A binder for this site on the anti-sigma B factor RsbW, from an unclassified member of the Actinomycetota, faces a mixed chemical problem. The site is mostly helical, and it sets acidic and basic side chains close to exposed hydrocarbon. Any charge that a binder buries here must be repaid for the water it loses. All structures and binding effects below are computed, and none has been tested by experiment.

Target sequence: MDDYVKIDIPAKAEFVSLGRLALSGLLRSRGGYSEDALDDLKLALTEACSNSVRHAYDHDEGQVHLEFTVHSDRVTLLIRDEGGGFHEEDDDCPECRGFDGLHLAEGGMGMSIIRAVVDGFDLQKPNGGGTVLILTKHRDL

Starting nanobody: QVQLQESGGGLVQAGGSLRLSCAVSGITTIVRVRYWYRQAPGKQRELVAIITRRGRTFYADSAKGRFTISRDNTKNTVYLQMDNLKPEDTAVYYCNAIGDDVEYWGQGTQVTVSS

The predicted pose of the binder on its target:
């Protein structure tokens, strides 16, 4: 039986903790995840959201869309933002280069951290801008 | 309530070293993931280093090979050893922690590297 939570938060640093609270509450209520697995997921969520927050600070304020799906054997996090993607390949915006590179580049520190702590990683760039990051972590209890 | 206190900042000549400390006080055994951030004047806050509860470490490219994050769980303290400091390392350094669904920040400590 799958459980599902969808939450939209402002792309601001103070709201990232709300996403972590929702994720932690969902997974603790279901069981099946060690404290280490929860730490890994919260770190991945924080890094994913922080890239979107930094991006929104340099451009328009937007939202981060979070979807948590708990399957029988794993949890899936979908993190989507709507801003900043249209500047990522443009050298005319110096502020955009730092954030877009960190957020989207596979070798960036944020992405290196996320890849190191999750079991599945899929980064998508929809037409019209933004990013969709899909992360998977298997049960370990 | 959980509080983070940074210390160890100061003025140092280029090529020198500093060791920052982040002591955690309050009610928890569960300050699990610890971060060091820095913010230079007029710039956005950037992540410098992370240490997890299990002791895994991650570093920004600007810090790799020069900075070392470590933790002493008996003192509930995280350290940032900064070697071969450069003027561009001048910033306020903050520690941050995530524990029990709450994010905690320290007050910051100033690091100034003169040429």
């Amino acid at each position: 039986m799958d459980d599902y939570v969808k939450i939209d938060i402002p792309a601001k640093a103070e709201f990232v903790s709300l996403g972590r609270l929702a994720l932690s509450g969902l997974l603790r209520s279901r069981g099946g995840y060690s404290e280490d697995a929860l730490d890994d997921l919260k770190l991945a969520l924080t890094e994913a959201c922080s890239n979107s927050v930094r991006h929104a600070y340099d451009h328009d304020e937007g939202q981060v869309h979070l979807e948590f799906t708990v399957h029988s054997d794993r949890v899936t996090l979908l993190i989507r933002d709507e801003g900043g993607g249209f500047h990522e390949e443009d050298d005319d915006c110096p502020e955009c280069r730092g954030f877009d590179g960190l957020h989207l580049a596979e070798g960036g520190m944020g992405m290196s951290i996320i890849r190191a702590v999750v079991d599945g990683f899929d980064l998508q760039k929809p037409n019209g801008g933004g990013t969709v990051l899909i992360l998977t972590k298997h049960r370990d209890l | 309530q959980v509080q983070l206190q940074e210390s160890g900042g100061g003025l140092v000549q280029a090529g020198g070293s500093l060791r920052l400390s982040c002591a955690v006080s309050g009610i928890t055994t569960i300050v699990r993931v610890r971060y060091w951030y820095r913010q230079a004047p007029g710039k956005q806050r950037e992540l410098v280093a992370i240490i997890t509860r299990r002791g895994r470490t991650f570093y920004a490219d600007s810090a790799k090979g020069r900075f070392t994050i470590s933790r002493d769980n008996t003192k509930n303290t995280v350290y940032l050893q900064m070697d071969n400091l450069k003027p561009e390392d001048t910033a306020v350094y903050y520690c941050n922690a995530i524990g029990d669904d709450v994010e905690y920040w320290g007050q910051g400590t100033q690091v100034t590297v003169s040429s």

Both chains are numbered sequentially, with no antibody numbering scheme. Every replacement is in the nanobody, and each variant is made from and compared with the running best, initially the starting design.

The first variant is I50M/D100Y. I50, in CDR2, packs against target M109 and I113, while D100, in CDR3, grazes target R28 and K42. The predicted effect is negative. No reliable pose emerges, so the cost could lie in the more flexible methionine, the loss of an acid near basic residues, or both.

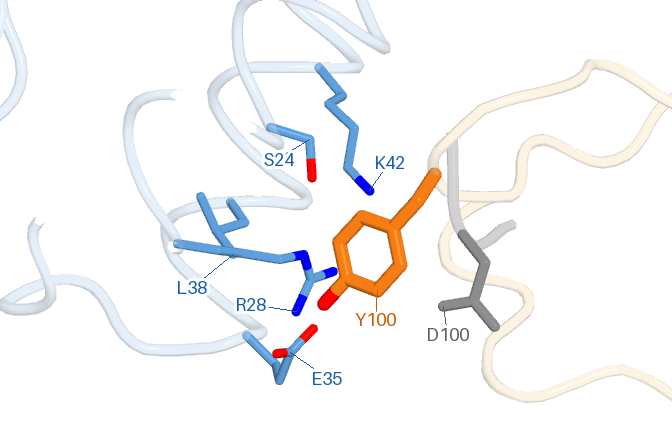
D100Y laid onto the earlier pose near target S24, R28, E35, L38 and K42, with the old side chain gray, the new one orange and the target blue. Throughout, dashed lines are the polar contacts of just the one model drawn; the text goes by what most predictions agree on, which may be fewer bonds.

D100N changes only the aspartate beside target R28 and K42. This variant is less likely to bind, by the model, and its pose is uncertain. Asparagine keeps the size of aspartate without its charge, suggesting that the charge matters even where contact is light.

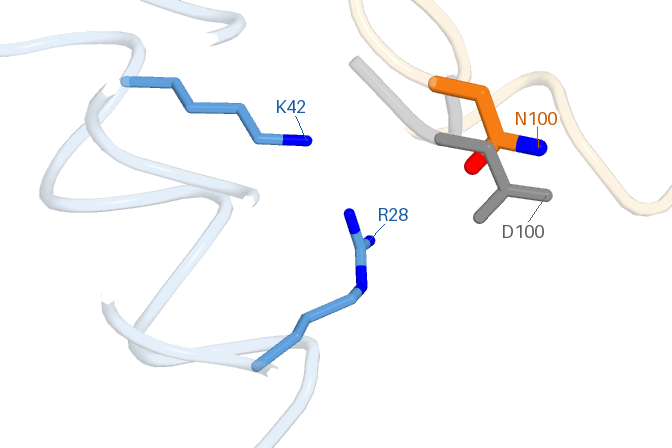
D100N with target R28 and K42.

In R34V/R54S, the CDR1 arginine R34 has no steady target contact, whereas R54 in CDR2 forms salt bridges with target D36 and D40. The calculation favors the pair, which becomes the running best. V34 also makes no steady contact, S54 still rests against D36, and nanobody R32 gains a hydrogen bond to the backbone of target E35. Thinning a crowd of arginines may help, but the contacts do not clearly explain the gain.

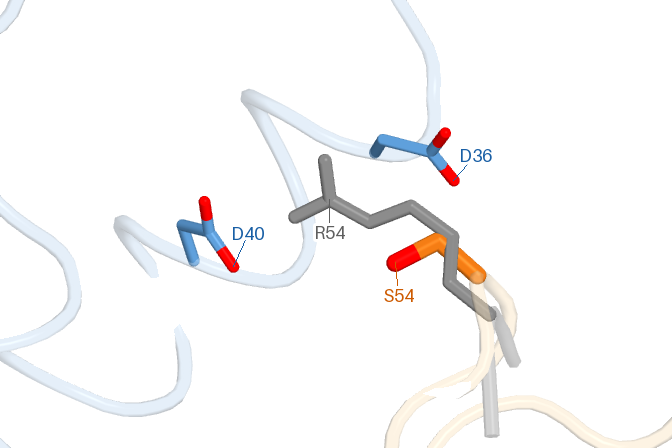
R54S with target D36 and D40.

I98D puts an acid in place of a CDR3 isoleucine that lies against target R20. The calculation disfavors it. The pose shifts, and D98 forms a salt bridge with target K42. That ion pair apparently fails to repay the lost nonpolar packing and the cost of stripping water from a carboxylate.

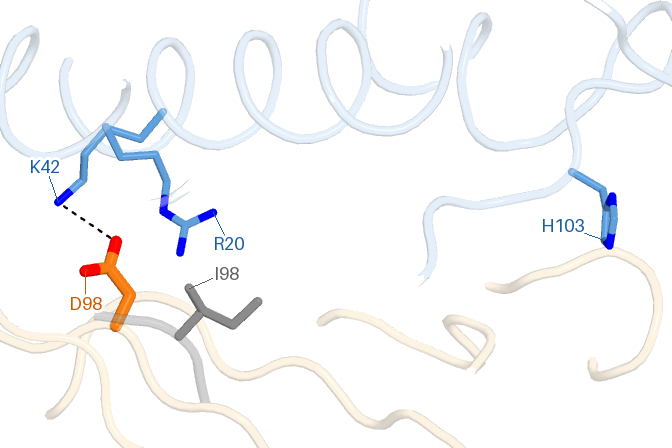
I98D with target R20, K42 and H103.

I50Y/G99D alters the isoleucine on target M109 and I113, together with a CDR3 glycine whose backbone hydrogen-bonds to target R20. The predicted effect is strongly negative, and the model finds no dependable pose. Tyrosine may crowd the hydrophobic patch, or the loop may need the conformational freedom of glycine.

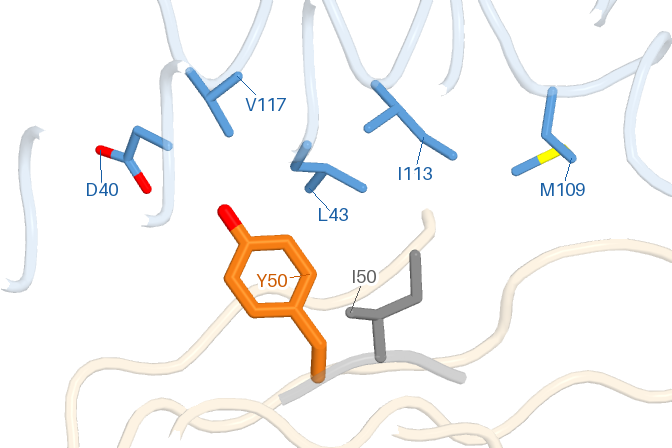
I50Y with target D40, L43, M109, I113 and V117.

R53G/E103D removes a CDR2 arginine paired with target D36 and D39 and shortens a CDR3 glutamate that only brushes target L102. By the model, this variant is far more likely to bind, and both replacements are carried forward. In a shifted pose, the G53 backbone hydrogen-bonds to D39 and D103 forms a salt bridge with target R20. Nanobody R32 pairs with D36 and is no longer close to the like charges of target R28 and K42, while nanobody I50 and F58 reach target L43. The benefit probably comes from this broad reseating and cannot be assigned to either replacement alone.

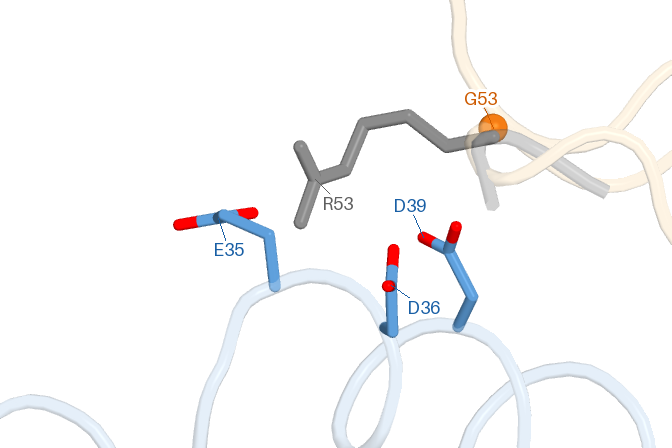
R53G with target E35, D36 and D39.

F58Y/G99K adds a hydroxyl to a CDR2 ring that now packs on target L43, I113 and V117, and replaces the glycine bonded to target R20. The calculation strongly disfavors it. The pose moves, leaving Y58 against target A116 and V117 and K99 without a steady partner. Nanobody Y35 loses its hydrogen bond to target E47, and nanobody D100 loses its hold on target L21 and S24. Losing glycine is again a plausible cause, although the hydroxyl may contribute.

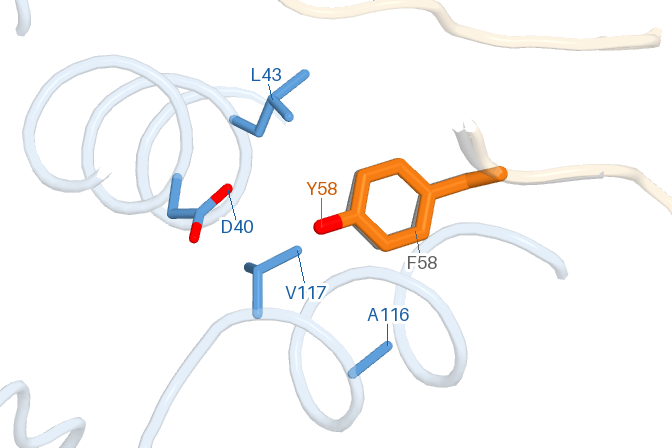
F58Y with target D40, L43, A116 and V117, the old binder laid onto the new pose.

V102L enlarges a CDR3 residue in marginal contact with target S17 and R20. The predicted effect is neutral, so valine stays. Leucine touches the same residues just as lightly, which suggests that there is no pocket here for it to fill.

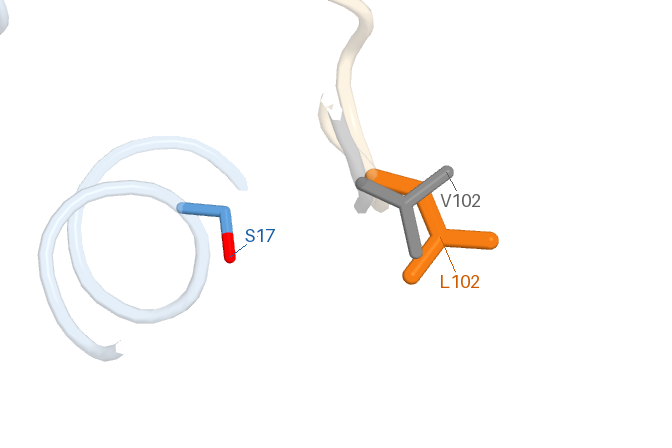
V102L with target S17.

G53Y/I98L changes the glycine bonded to target D39 and the isoleucine on target R20. This variant is about as likely to bind as the running best, by the model, and is not kept. L98 extends to target T46, but Y53 merely skims target D36 and D39, and nanobody I50 and F58 leave target L43. Gains and losses may cancel.

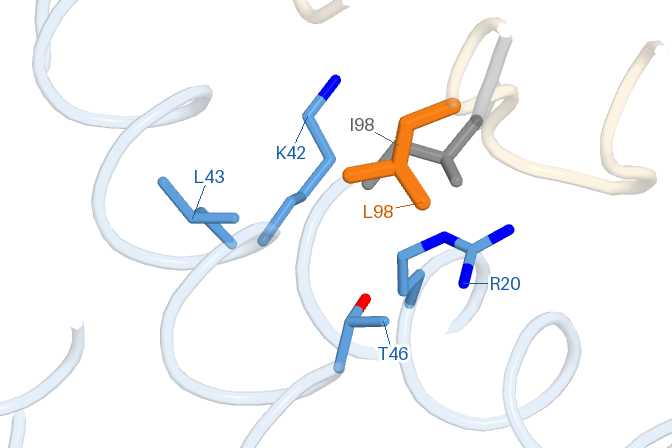
I98L with target R20, K42, L43 and T46.

R32K/S54P replaces the CDR1 arginine that forms salt bridges with target E35, D36 and D39, along with the serine resting on D36. A large negative effect is predicted. P54 still touches D36, but K32 hardly reaches D39, and the shifted pose loses the hydrogen bond from nanobody G53. Lysine may be unable to span the acids as the broad guanidinium group does, or proline may distort CDR2.

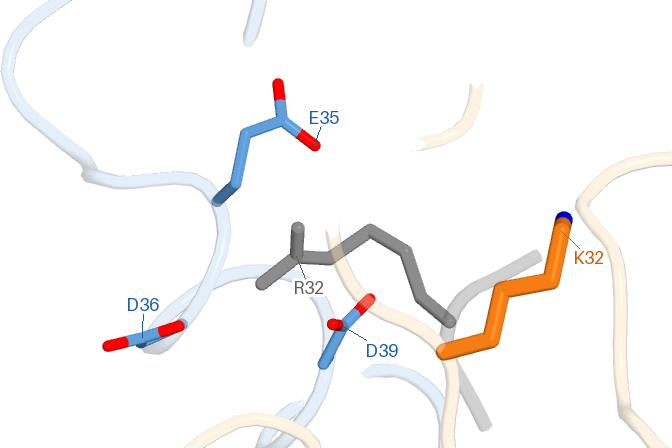
R32K with target E35, D36 and D39.

R32L/Y59R exchanges the same arginine for a hydrocarbon and replaces a CDR2 tyrosine at the edge of target M109. The variant is disfavored by the calculation. The pose shifts, L32 has no steady contact, and R59 remains peripheral. Lost salt bridges are the likely cause, though neither variant at position 32 isolates that change.

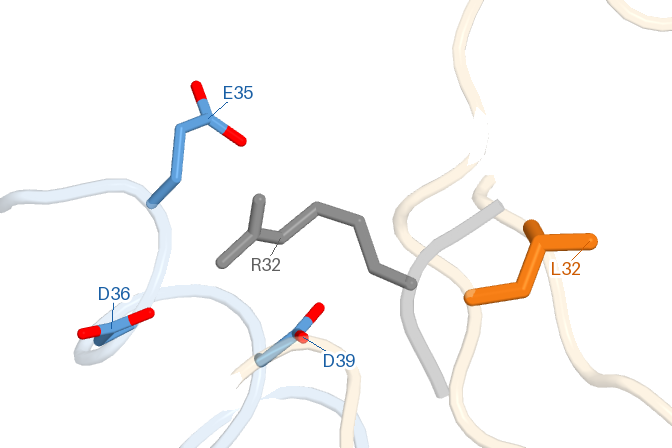
R32L with target E35, D36 and D39.

D101E lengthens a CDR3 acid that packs on target L21 and hydrogen-bonds through its backbone to target S17. The calculation has no real preference, and aspartate is retained. E101 gives up the packing but keeps the backbone bond, which may be the more important contact.

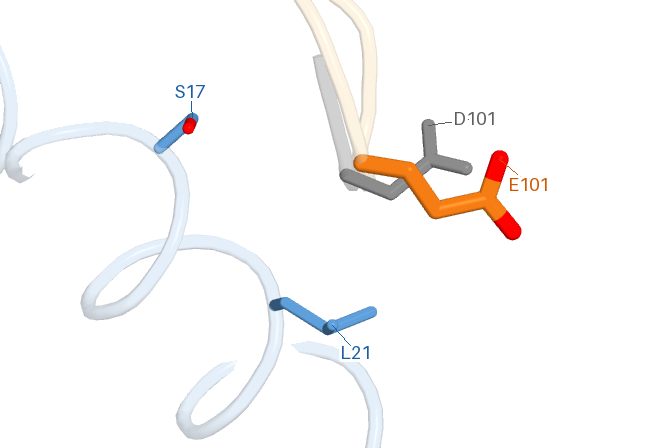
D101E with target S17 and L21.

T52L replaces a small polar CDR2 residue that barely reaches target D39 and L43. The predicted effect is positive, and this variant becomes the running best. L52 packs against L43 as the pose adjusts, while nanobody R56 loses its salt bridge to target D40. The longer nonpolar side chain probably covers L43 well enough to outweigh that loss.

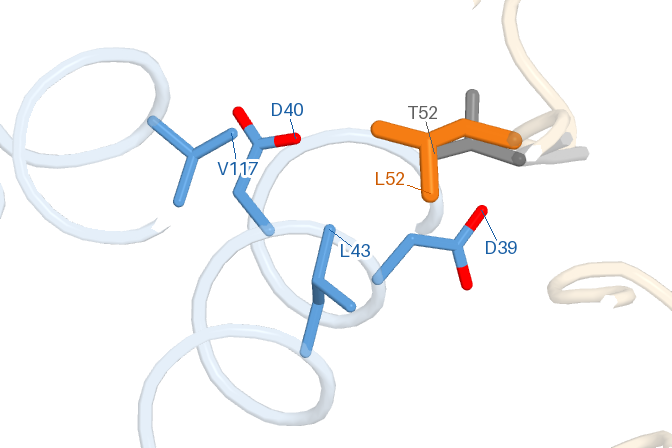
T52L with target D39, D40, L43 and V117.

R56N/G99I alters the CDR2 arginine that hydrogen-bonds to the backbone of target A116 and the glycine bonded to target R20. By the model, binding becomes far less likely. Neither new residue holds a steady contact, and in the altered pose nanobody D100 detaches from target L21, S24 and R28. A bulky residue at 99 may disrupt CDR3, but asparagine's shorter reach could also matter.

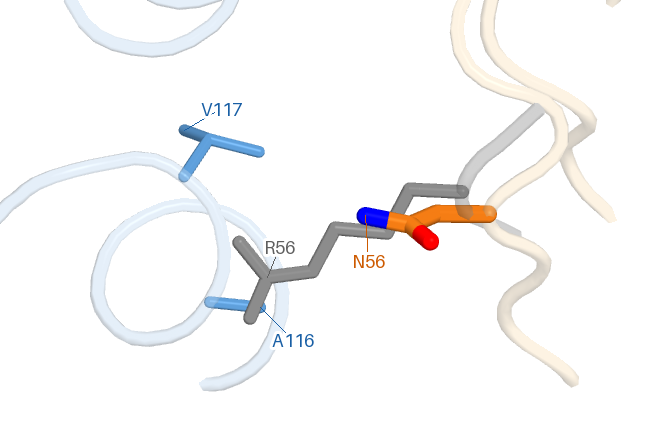
R56N with target A116 and V117.

V31A/V33I changes neighboring CDR1 valines, of which V31 has no steady contact and V33 rests on target D39. The predicted likelihood of binding is essentially unchanged, so both valines stay. A31 and I33 reproduce the old contact pattern, suggesting some tolerance for small changes in size.

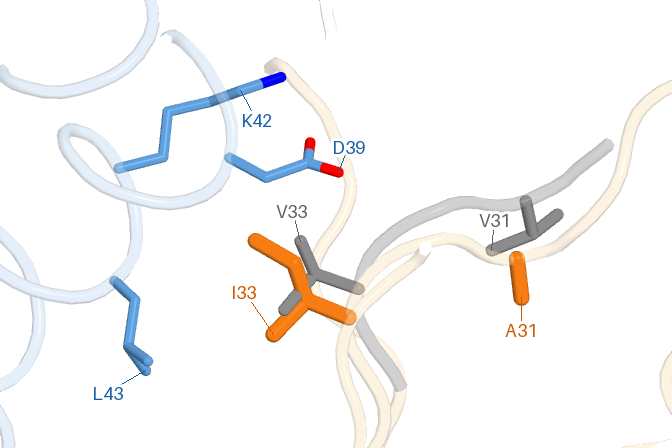
V33I and V31A with target D39, K42 and L43.

I50A/N96T trims the isoleucine packed on target L43 and I113 and replaces a CDR3 asparagine with no steady contact. The pair is strongly disfavored by the calculation. A50 only grazes target M109, and T96 finds no partner. A gap in the hydrophobic interface is the likeliest explanation, although T96 could affect the loop indirectly.

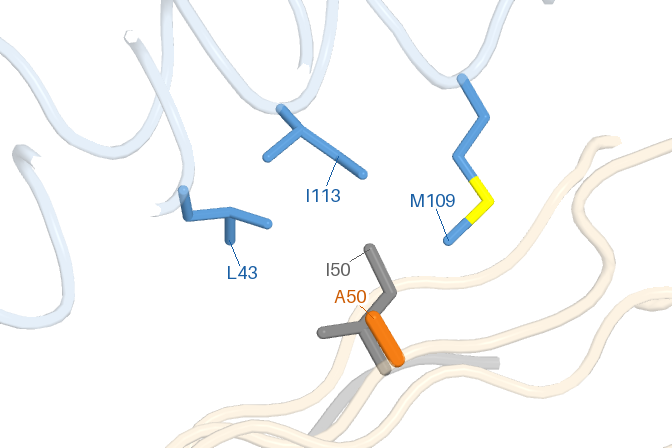
I50A with target L43, M109 and I113.

The overall best design carries R34V, T52L, R53G, R54S and E103D. By the model, it is far more likely to bind than the starting nanobody, and its interface is predicted with confidence.

Final nanobody: QVQLQESGGGLVQAGGSLRLSCAVSGITTIVRVVYWYRQAPGKQRELVAIILGSGRTFYADSAKGRFTISRDNTKNTVYLQMDNLKPEDTAVYYCNAIGDDVDYWGQGTQVTVSS

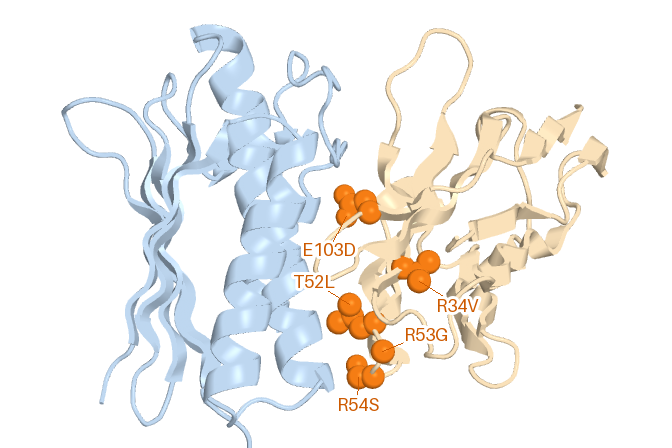
The final complex, with the target pale blue, the nanobody pale orange and the side chains that differ from the start as orange spheres.

For this target, the predictions favor a hydrophobic center flanked by well-placed charges. Nanobody L47, I50, L52 and F58 cover the patch formed by target L43, M109, I113, A116 and V117. Nanobody Y35 adds packing on L43 and a hydrogen bond to target E47. Leucine is preferred to threonine at 52, and every variant that replaces I50 fares worse, though each also carries another change.

On the acidic flank, the calculation favors keeping nanobody R32 against target D36 and D39, with small residues at 53 and 54 in place of further arginines. Nanobody R56 reaches the backbone of target A116. On the basic flank, it favors an acidic CDR3, with D100 facing target R28 and K42 and D103 facing target R20. Position 98 suits an aliphatic side chain, and the backbones of nanobody residues 99 to 101 hydrogen-bond to target R20, L21 and S17.

The clearest changes to avoid are removing the charge at 100 and introducing an acid at 98. Replacing G99 accompanies a large predicted loss each time, although it is never tested alone. A salt bridge is not in itself a predicted gain here, and a charge appears to help only where it fits alongside the nonpolar packing and backbone hydrogen bonds.